# What does this Thermofilum winged helix-turn-helix protein ask of an antibody?

The target is a winged helix-turn-helix domain-containing protein from Thermofilum.

Target sequence: MSRKTKKEEPRSQPAADLTRFFAQPPEQPAVSQPLLSEEIERAVLNYIRRKGRVAKSELYKWSKDSGIKPAAFYNAVTSLLSKGLISRSFDPEKEEYIFSAK

Starting antibody, heavy and light variable domains: VH: EVQLQQSGAELARPGASVKLSCKASGYTFTSYWMQWVKQRPGQGLEWIGAIFPKTGKTRYIQNFKGKATLTADKSSSTAYMQLSSLASEDSAVYYCARGRYSKYFYGNLYWGQGTSVTVSS VL: DIVMTQSPASLSMAIGEKVTIRCITSTDIFPGINWYQQKPGEPPKLLISEARKRAPGVPSRFSSSGYGTDFVFTIENMLSEDVADYYCLQFFGGIRTFGGGTKLEIK

Predicted structure:
Amino acid sequence: MSRKTKKEEPRSQPAADLTRFFAQPPEQPAVSQPLLSEEIERAVLNYIRRKGRVAKSELYKWSKDSGIKPAAFYNAVTSLLSKGLISRSFDPEKEEYIFSAK
Amino acid sequence: EVQLQQSGAELARPGASVKLSCKASGYTFTSYWMQWVKQRPGQGLEWIGAIFPKTGKTRYIQNFKGKATLTADKSSSTAYMQLSSLASEDSAVYYCARGRYSKYFYGNLYWGQGTSVTVSS
Amino acid sequence: DIVMTQSPASLSMAIGEKVTIRCITSTDIFPGINWYQQKPGEPPKLLISEARKRAPGVPSRFSSSGYGTDFVFTIENMLSEDVADYYCLQFFGGIRTFGGGTKLEIK
């Protein structure tokens, strides 16, 4: 019976697909907006998984250091919570939300 | 039901000190920060600071360091704020407030009724 | 300490008009600020949490948006019961700071 360990995931996009992108005209990401959103969400999830538990303020600082815009970060966190891939608890003494991987 | 009952109005002279109280009921007093807020007549709200009664840890905004001293008595579930070296600008209504933490609303506050402090010569 | 710059300081609006109040923070915050309404003789009442979540019982004519340092609060179709003082509040990092307030009156 599998427990809440890292889910077995197929590799996301194979590296070969990414190399095909480099054969195309220069970076116009308008067509790839859904992919960019999923990339941001994946990056946020991976960071939380790597930390196990992370305070809201630390997570947000990391997102800014990673070049993630505030609205995109908010949307990624909201999406991950709604999908049940992360959870949020509150530490009353720190007065801060703590995010954890599921 | 969460209730915060504040002490009665204070009349003080310049240079004196007053100690305001906020008695909490309806929750585990030691597990939540107690906030303090100032409002001068016709003026806006100013956050003063907060105390975590379990540990006695305090936080103050810079402008109130040295002016306000926050303490808590766990046995009576009562938070206190002492205001020192009173001046006319300290005349205000002072509120205690407790943070409300739920999955829906972070940063909401349960408010006391306020205590009026008047500093006059 | 994070400084909150709230504007305008006062506003006169006719019934049915749109009210807009702005708050700018001196530093980037997450997830957003709270908006409070205060009527004379009463403590403040929370209207909006995290720059976008209406508190229970708050009508849908109240809304807000913003991320980072720029935040906006809106009342669509002002009513006479909306006459009050309005405050933004930041609570990032355990220190709270109120905006200077906006007095909303009927024109």

Every structure and every binding outcome described here is a computed prediction; none of it has been measured in a laboratory.

## 1. Heavy p.Trp33Ile with light p.Pro31Tyr, p.Glu50Met and p.Arg96His

Numbering runs straight along each chain. This mutant combines heavy p.Trp33Ile in CDR-H1 with light p.Pro31Tyr in CDR-L1, p.Glu50Met in CDR-L2 and p.Arg96His in CDR-L3. It is predicted to be strongly damaging, and the starting antibody remains the parent.

In the parent, the heavy Trp33 side chain hydrogen-bonds to the backbone of target Pro92 and Glu93, in a loop, and packs against Glu95. Light Arg96 forms a salt bridge with that same Glu95, light Pro31 rests on target Tyr74, and light Glu50 only grazes Arg88 and Tyr97. The mutant yields no pose reliable enough to show what replaces these contacts. One likely factor is that isoleucine cannot make tryptophan's side-chain hydrogen bonds, but the four swaps are not separated.

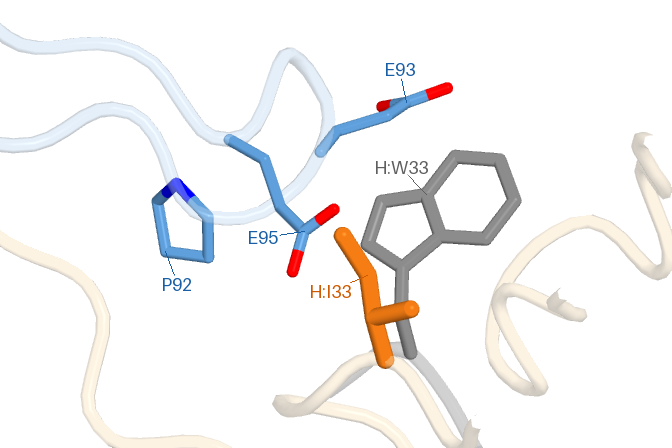
Close-up of heavy p.Trp33Ile, with the old side chain in gray, the new one in orange and target residues Pro92, Glu93 and Glu95 in blue, the variant being laid onto the earlier design's pose. Only one of the repeated predictions is pictured each time, with dashes for its possible hydrogen bonds; the text goes by what most predictions agree on, which may be fewer bonds.

## 2. Heavy p.Lys103Arg with light p.Arg52Tyr and p.Gly94Leu

Here the swaps are heavy p.Lys103Arg in CDR-H3, light p.Arg52Tyr in CDR-L2 and light p.Gly94Leu in CDR-L3. The mutant ranks far worse than the parent in the predictions, so the parent stands.

Heavy Lys103 uses its backbone to hydrogen-bond target Arg88, light Arg52 packs on Tyr74 in a target helix, and light Gly94 lies at the edge of Glu95. No dependable arrangement emerges for the mutant. Leucine may be too bulky where glycine has no side chain at all, though nothing here isolates that swap from the other two.

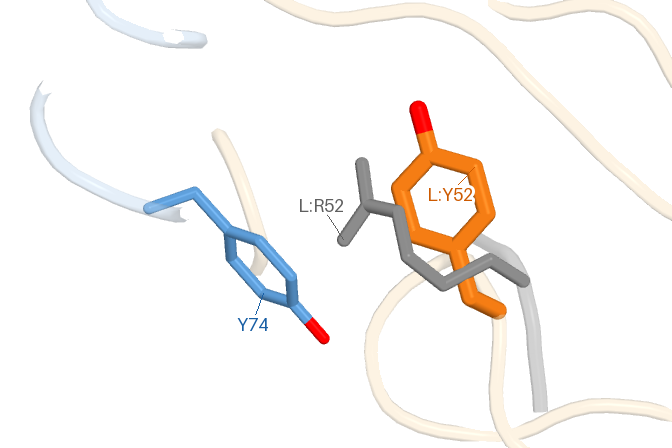
Close-up of light p.Arg52Tyr beside target Tyr74, with the variant laid onto the earlier design's pose.

## 3. Heavy p.Ser31Phe with light p.Asp28Tyr, p.Phe30Asp and p.Lys53Met

This mutant carries heavy p.Ser31Phe in CDR-H1, light p.Asp28Tyr and p.Phe30Asp in CDR-L1, and light p.Lys53Met in CDR-L2. The computed result is a large loss, and the parent is kept.

Light Phe30 is central in the parent: its ring packs among target Lys56, Tyr60, Phe73 and Tyr74, while its backbone hydrogen-bonds Lys56. Next to it, light Asp28 hydrogen-bonds Tyr60 and forms a salt bridge with Lys64. Light Lys53 sits near the like-charged Arg88, and heavy Ser31 only brushes Pro92. The model cannot place the mutant with confidence. A plausible reason is that p.Phe30Asp puts a charge where an aromatic ring was packing against other rings.

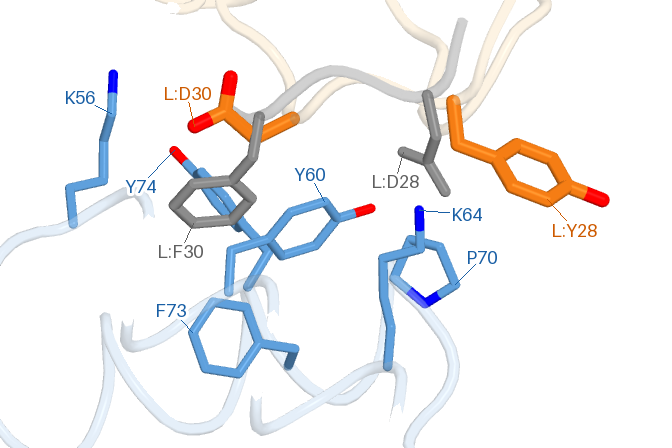
Close-up of light p.Phe30Asp and p.Asp28Tyr with target residues Lys56, Tyr60, Lys64, Pro70, Phe73 and Tyr74, the variant being laid onto the earlier design's pose.

## 4. Heavy p.Tyr101Asp with light p.Asp28Tyr, p.Phe30Leu and p.Arg52Leu

The swaps are heavy p.Tyr101Asp in CDR-H3, light p.Asp28Tyr and p.Phe30Leu in CDR-L1, and light p.Arg52Leu in CDR-L2. Together they are predicted to be severely damaging; the parent does not change.

Heavy Tyr101 packs on Phe90, in a target strand. On the light chain, the swaps again touch Asp28, with its polar links to Tyr60 and Lys64, and Phe30, with its packing on the target's helices. They also replace Arg52, which lies on Tyr74. The new contacts cannot be read because the predicted pose is unreliable. Aspartate probably suits the Phe90 contact poorly, being small and charged where tyrosine offers a ring. How much each swap costs remains unknown.

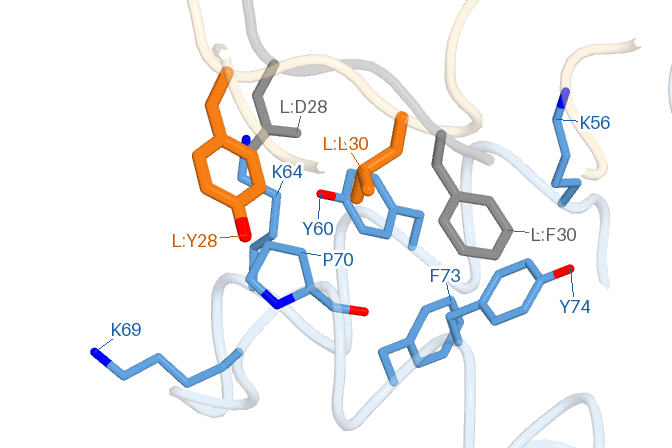
Close-up of light p.Phe30Leu and p.Asp28Tyr with target residues Lys56, Tyr60, Lys64, Lys69, Pro70, Phe73 and Tyr74, the variant being laid onto the earlier design's pose.

## 5. Heavy p.Lys57Glu with light p.Arg52Phe and p.Gly94Lys

This mutant combines heavy p.Lys57Glu in CDR-H2, light p.Arg52Phe in CDR-L2 and light p.Gly94Lys in CDR-L3. Its predicted ranking is far below the parent's, which is retained.

Heavy Lys57 has no steady contact with the target to lose. Light Arg52 packs on Tyr74, and light Gly94 sits beside Glu95. On charge alone, a lysine near Glu95 might look attractive, yet the mutant reaches no trustworthy pose. The contacts do not explain the result, and they do not show which swap matters most.

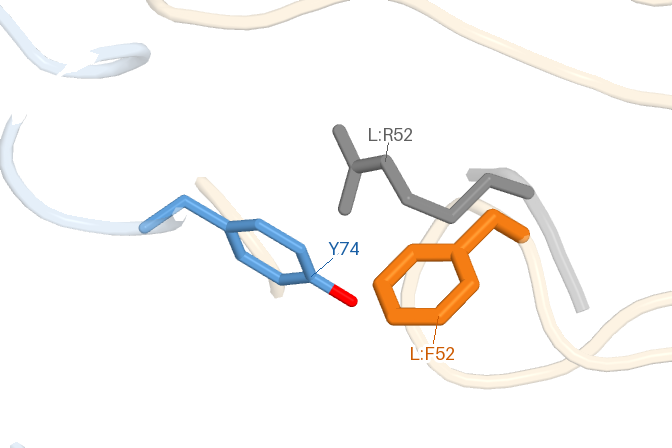
Close-up of light p.Arg52Phe beside target Tyr74, with the variant laid onto the earlier design's pose.

## 6. Heavy p.Arg59Trp, p.Tyr101Trp and p.Tyr106Phe with light p.Arg52Trp

The four swaps are heavy p.Arg59Trp in CDR-H2, heavy p.Tyr101Trp and p.Tyr106Phe in CDR-H3, and light p.Arg52Trp in CDR-L2. This mutant is predicted to be much worse than the parent, which carries on.

This time a pose can be read, and the antibody has moved. Heavy Arg59 formerly bonds the backbone of target Lys94 and makes a salt bridge with Glu95; Trp59 instead packs on Glu93. Heavy Trp101 leaves Phe90 for Lys6 and Lys7, and light Trp52 leaves Tyr74 for Ala23 and Pro25. Heavy Phe106 still packs on Phe90 and Tyr97. Losing the positive charge that pairs with Glu95 may contribute, since tryptophan cannot replace it.

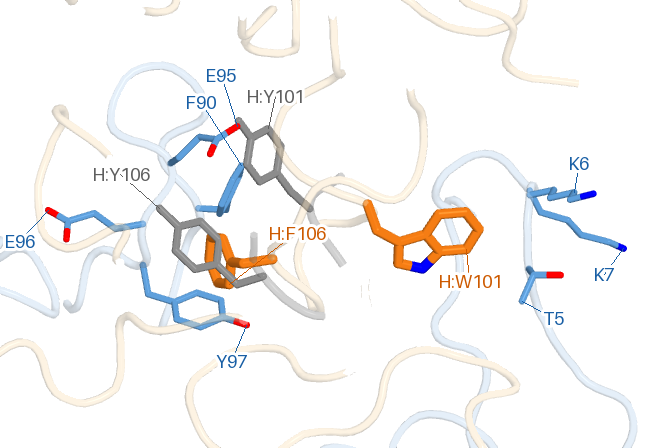
Close-up of heavy p.Tyr106Phe and p.Tyr101Trp with target residues Thr5, Lys6, Lys7, Phe90, Glu95, Glu96 and Tyr97, the old binder being laid onto the new pose.

## 7. Heavy p.Ser31Asn and p.Ser102Asp with light p.Asp28Gln and p.Phe30His

The swaps here are heavy p.Ser31Asn in CDR-H1, heavy p.Ser102Asp in CDR-H3, and light p.Asp28Gln and p.Phe30His in CDR-L1. The set is predicted to be tolerated, ranking about level with the parent. With no clear gain, it is not carried forward.

Light Gln28 loses the hydrogen bond to Tyr60 and the salt bridge with Lys64 but still packs on both. Light His30 keeps all of Phe30's listed contacts, including the backbone hydrogen bond to Lys56. Heavy Asp102 retains the backbone hydrogen bond to Tyr97, and heavy Asn31 still only skims Pro92. Light Phe92 newly packs on Tyr60. Histidine is also aromatic, which may be why it can stand in for phenylalanine here.

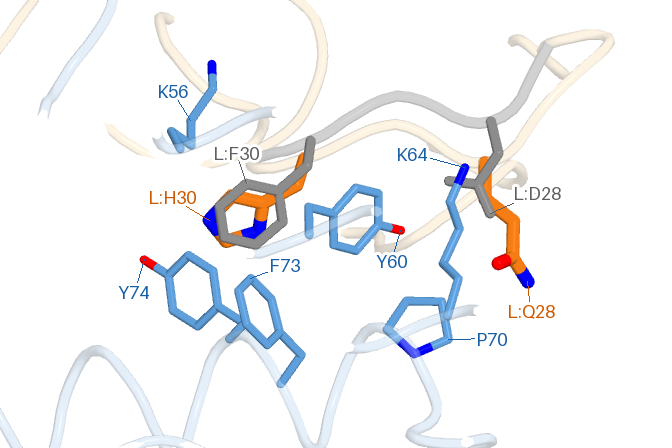
Close-up of light p.Phe30His and p.Asp28Gln with target residues Lys56, Tyr60, Lys64, Pro70, Phe73 and Tyr74.

## 8. Light p.Pro31Ile

This mutant has a single swap, light p.Pro31Ile in CDR-L1. It is predicted to be advantageous and becomes the new parent.

Pro31 packs on target Tyr74 alone, whereas Ile31 reaches both Tyr74 and Lys56, on the target's helices. Light Glu50 also gains a salt bridge with Lys56, while the backbone hydrogen bond from light Phe30 to Lys56 disappears. Isoleucine's larger greasy side chain probably gives better coverage here. Because nothing else changes in the sequence, the predicted gain belongs to this swap.

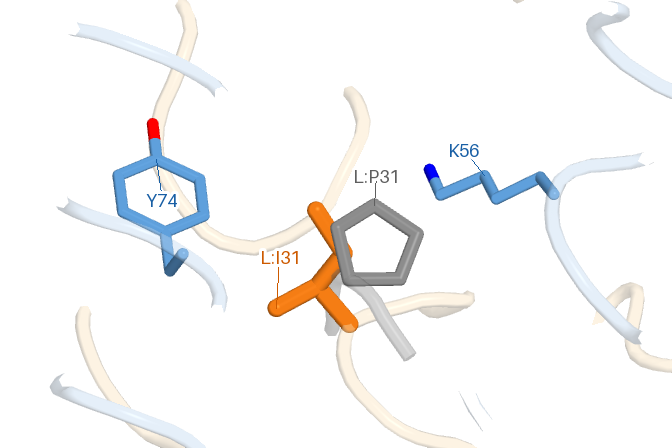
Close-up of light p.Pro31Ile with target residues Lys56 and Tyr74.

## 9. Heavy p.Lys103Glu and p.Asn108Phe with light p.Gly32Asn

Built on Ile31, this mutant adds heavy p.Lys103Glu and p.Asn108Phe in CDR-H3 and light p.Gly32Asn in CDR-L1. It ranks better than its parent in the predictions and takes over that role.

Heavy Glu103 keeps the backbone hydrogen bond to target Arg88. An acidic side chain may be more comfortable than lysine near that positive charge, although no salt bridge is modelled. Light Asn32 gains a hydrogen bond to Lys56, where Gly32 had no steady contact. Heavy residue 108 makes no steady contact before or after. The improvement belongs to the set, not to any one swap.

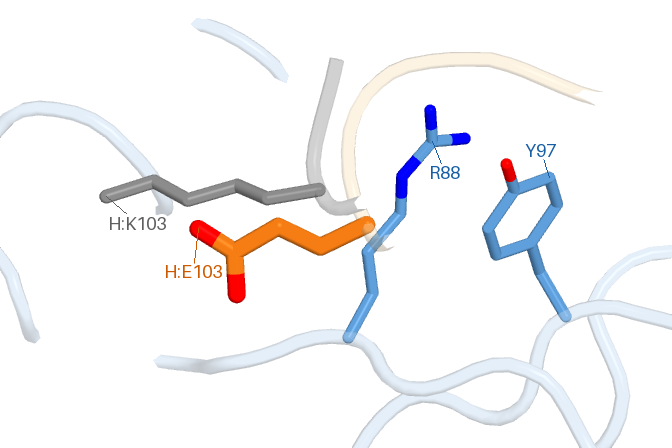
Close-up of heavy p.Lys103Glu with target residues Arg88 and Tyr97.

## 10. Heavy p.Phe52Trp and p.Arg59Ile with light p.Asp28Ile

The swaps are heavy p.Phe52Trp and p.Arg59Ile, both in CDR-H2, and light p.Asp28Ile in CDR-L1. They are predicted to be heavily damaging in combination, so the parent holds.

Heavy Phe52 packs on target Pro92 and Glu93. Heavy Arg59 pairs with Glu95, and light Asp28 pairs with Lys64 while also hydrogen-bonding Tyr60. The prediction offers no dependable pose for the mutant. Isoleucine has neither charge nor a polar group, so it cannot replace either salt bridge, which is a reasonable but unproven explanation. The effect of Trp52 stays hidden.

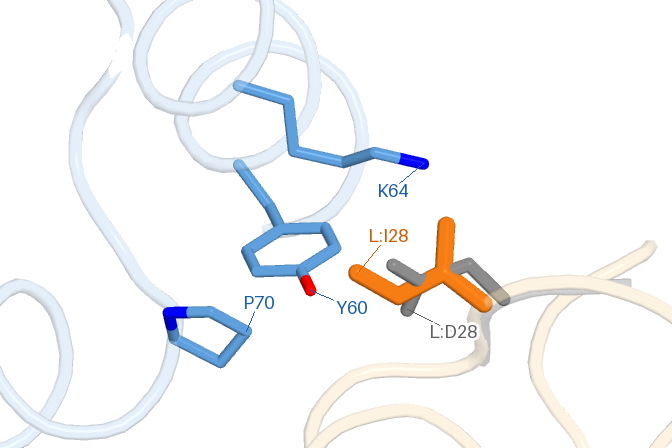
Close-up of light p.Asp28Ile with target residues Tyr60, Lys64 and Pro70, the variant being laid onto the earlier design's pose.

## 11. Heavy p.Ser102Asn with light p.Glu50Val and p.Arg52Glu

This mutant joins heavy p.Ser102Asn in CDR-H3 to light p.Glu50Val and p.Arg52Glu in CDR-L2. The predicted outcome is far worse, and the parent is unchanged.

Light Glu50 now forms salt bridges with target Lys56 and Arg88 and packs on Tyr97; Val50 has no steady contact. Light Glu52 trades Tyr74 for Leu18 as the pose shifts. Heavy Asn102 keeps its backbone hydrogen bond to Tyr97. Removing an acid that sits between two positive residues is a likely source of trouble, although p.Arg52Glu could also contribute.

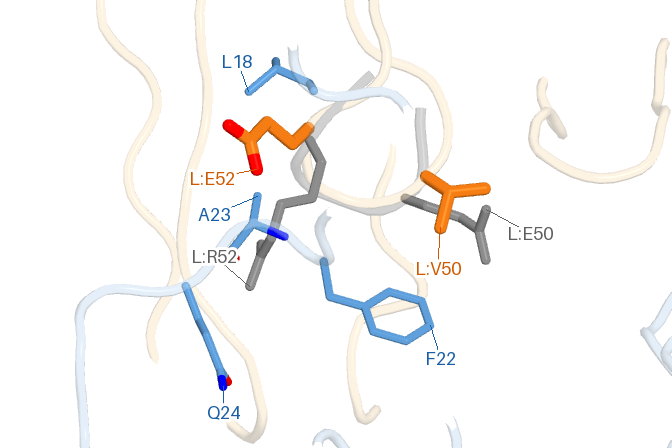
Close-up of light p.Arg52Glu and p.Glu50Val with target residues Leu18, Phe22, Ala23 and Gln24, the old binder being laid onto the new pose.

## 12. Heavy p.Ser31Gly, p.Gly99Ala and p.Ser102Thr with light p.Ala55Leu

The swaps are heavy p.Ser31Gly in CDR-H1, heavy p.Gly99Ala and p.Ser102Thr in CDR-H3, and light p.Ala55Leu in CDR-L2. The combination is predicted to be advantageous and becomes the new parent.

Little changes at the interface. Heavy Thr102 preserves the backbone hydrogen bond to target Tyr97, heavy Gly31 still just meets Pro92, and heavy Ala99 comes marginally close to Glu95. Light Leu55 has no steady target contact, like the alanine before it. These contacts do not account for the gain, and no single swap can claim it.

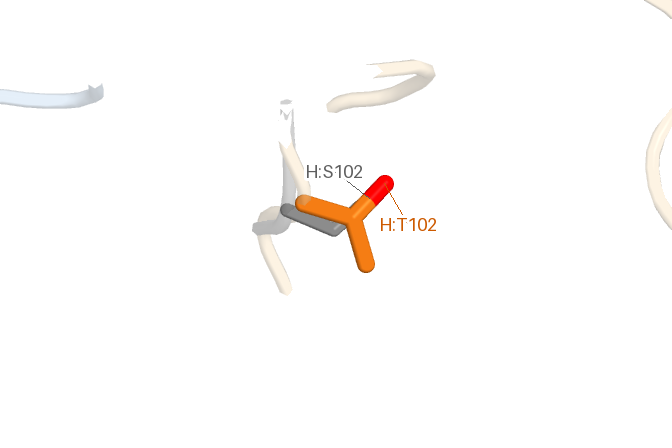
Close-up of heavy p.Ser102Thr, with no target residue close enough to be drawn.

## 13. Heavy p.Glu103Lys and p.Tyr104Asn with light p.Glu50Arg and p.Phe92Pro

This mutant returns heavy residue 103 to lysine with p.Glu103Lys and adds heavy p.Tyr104Asn, also in CDR-H3, light p.Glu50Arg in CDR-L2 and light p.Phe92Pro in CDR-L3. It ranks worse in the predictions, so the parent stays.

Heavy Lys103 keeps the backbone hydrogen bond to target Arg88, and heavy Asn104 also hydrogen-bonds that residue. Light Arg50, however, faces Lys56 and Arg88 with a matching charge where Glu50 made salt bridges. Light Pro92 loses the packing on Ser57, and light Ile31 no longer packs on Lys56. Charge repulsion around Arg50 is a sensible partial explanation.

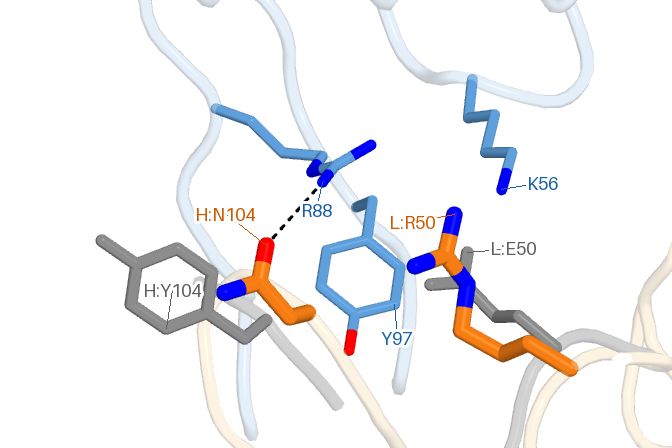
Close-up of light p.Glu50Arg and heavy p.Tyr104Asn with target residues Lys56, Arg88 and Tyr97.

## 14. Light p.Ile31Tyr

The only swap is light p.Ile31Tyr in CDR-L1. It is predicted to be strongly damaging on its own, and the parent keeps Ile31.

Tyr31 still packs on target Lys56 and Tyr74, so the local contacts look preserved. Across the interface, heavy Tyr104 loses its backbone hydrogen bond to Arg88. Tyrosine's larger ring may fit less comfortably than isoleucine, but the listed contacts do not fully explain so large a drop.

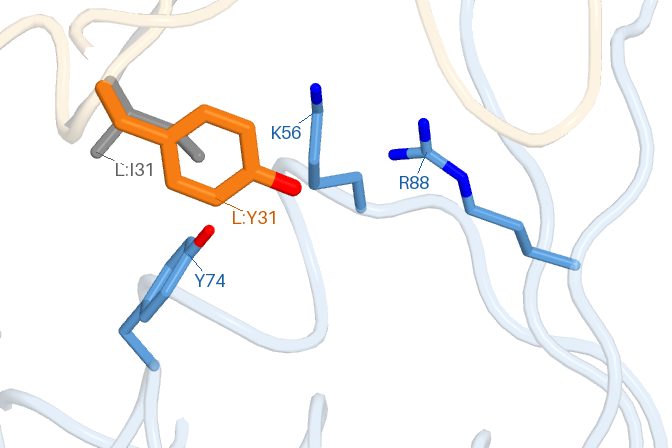
Close-up of light p.Ile31Tyr with target residues Lys56, Tyr74 and Arg88.

## 15. Heavy p.Tyr101Phe and p.Tyr106Asn with light p.Ile31Met and p.Phe92Ile

The swaps are heavy p.Tyr101Phe and p.Tyr106Asn in CDR-H3, light p.Ile31Met in CDR-L1 and light p.Phe92Ile in CDR-L3. The mutant is predicted to rank worse, and the parent is kept.

Heavy Tyr106 packs on target Phe90 and Tyr97 and hydrogen-bonds Glu95; Asn106 retains only the Tyr97 packing. Heavy Phe101 stays on Phe90 but exchanges Pro92 for Tyr97. Light Met31 loses Lys56, light Ile92 loses Ser57, and the pose shifts. Asparagine's lack of an aromatic ring probably weakens the Phe90 side, though the other swaps may share the cost.

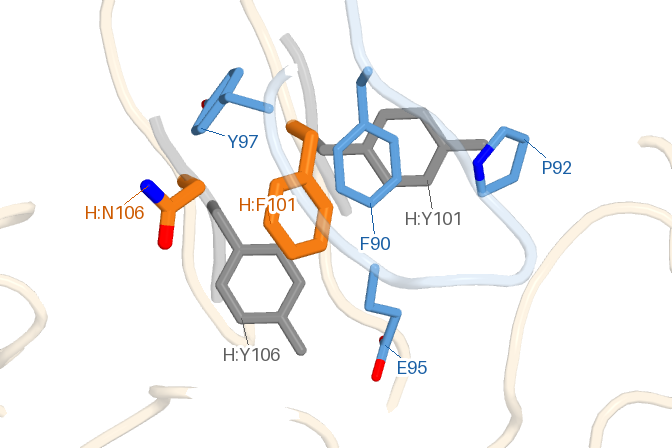
Close-up of heavy p.Tyr101Phe and p.Tyr106Asn with target residues Phe90, Pro92, Glu95 and Tyr97.

## The overall best design

The best design is the parent established by mutant 12. Relative to the start, it carries heavy p.Ser31Gly, p.Gly99Ala, p.Ser102Thr, p.Lys103Glu and p.Asn108Phe, plus light p.Pro31Ile, p.Gly32Asn and p.Ala55Leu. It is predicted to rank far better than the starting antibody, with a confidently modelled interface.

Final antibody, heavy and light variable domains: VH: EVQLQQSGAELARPGASVKLSCKASGYTFTGYWMQWVKQRPGQGLEWIGAIFPKTGKTRYIQNFKGKATLTADKSSSTAYMQLSSLASEDSAVYYCARARYTEYFYGFLYWGQGTSVTVSS VL: DIVMTQSPASLSMAIGEKVTIRCITSTDIFININWYQQKPGEPPKLLISEARKRLPGVPSRFSSSGYGTDFVFTIENMLSEDVADYYCLQFFGGIRTFGGGTKLEIK

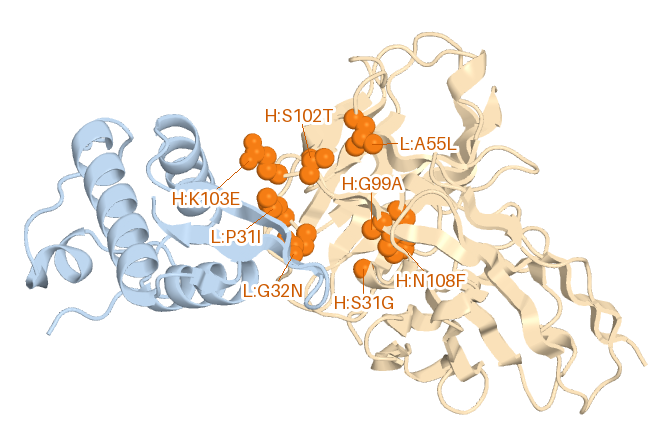
The whole final complex, with the target in pale blue, the binder in pale orange and the side chains that differ from the start shown as orange spheres.

## What this target wants from a binder

**The acidic edge.** Around target Glu95, the predictions favor heavy Arg59 and light Arg96 for positive charge, and heavy Trp33 for its packing and hydrogen bonds. Every replacement tried at these positions sits in a losing group, so their individual worth is unproven. Light Gly94 is best left small: both leucine and lysine appear in losing groups.

**The strand surface.** Phe90 and Tyr97 favor aromatic side chains at heavy 101 and 106. An aromatic ring alone does not guarantee success, since phenylalanine and tryptophan swaps also occur in losing groups. Heavy 102 contributes through its backbone and accepts some variety: aspartate is tolerated and threonine belongs to an improved set.

**The positive patch.** Lys56 and Arg88 favor an acid at light 50; methionine, valine and arginine all fall in losing groups. Glutamate at heavy 103 and asparagine at light 32 arrive in an improved set, but neither is tested alone.

**The helical face.** Light 31 gives the clearest lesson: isoleucine beats proline, and tyrosine is strongly unfavorable, each in a single-swap comparison. Light 30 favors an aromatic ring, with histidine tolerated but aspartate and leucine found in losing groups. At light 28, aspartate is a sound choice and glutamine is tolerated, while tyrosine and isoleucine appear only in losing groups. Light Arg52 is also worth keeping on Tyr74, because every replacement tried there accompanies a large predicted loss.

Overall, the predictions favor matching charge to charge, keeping rings where the target offers rings, and avoiding added bulk or lost polarity at positions that already fit.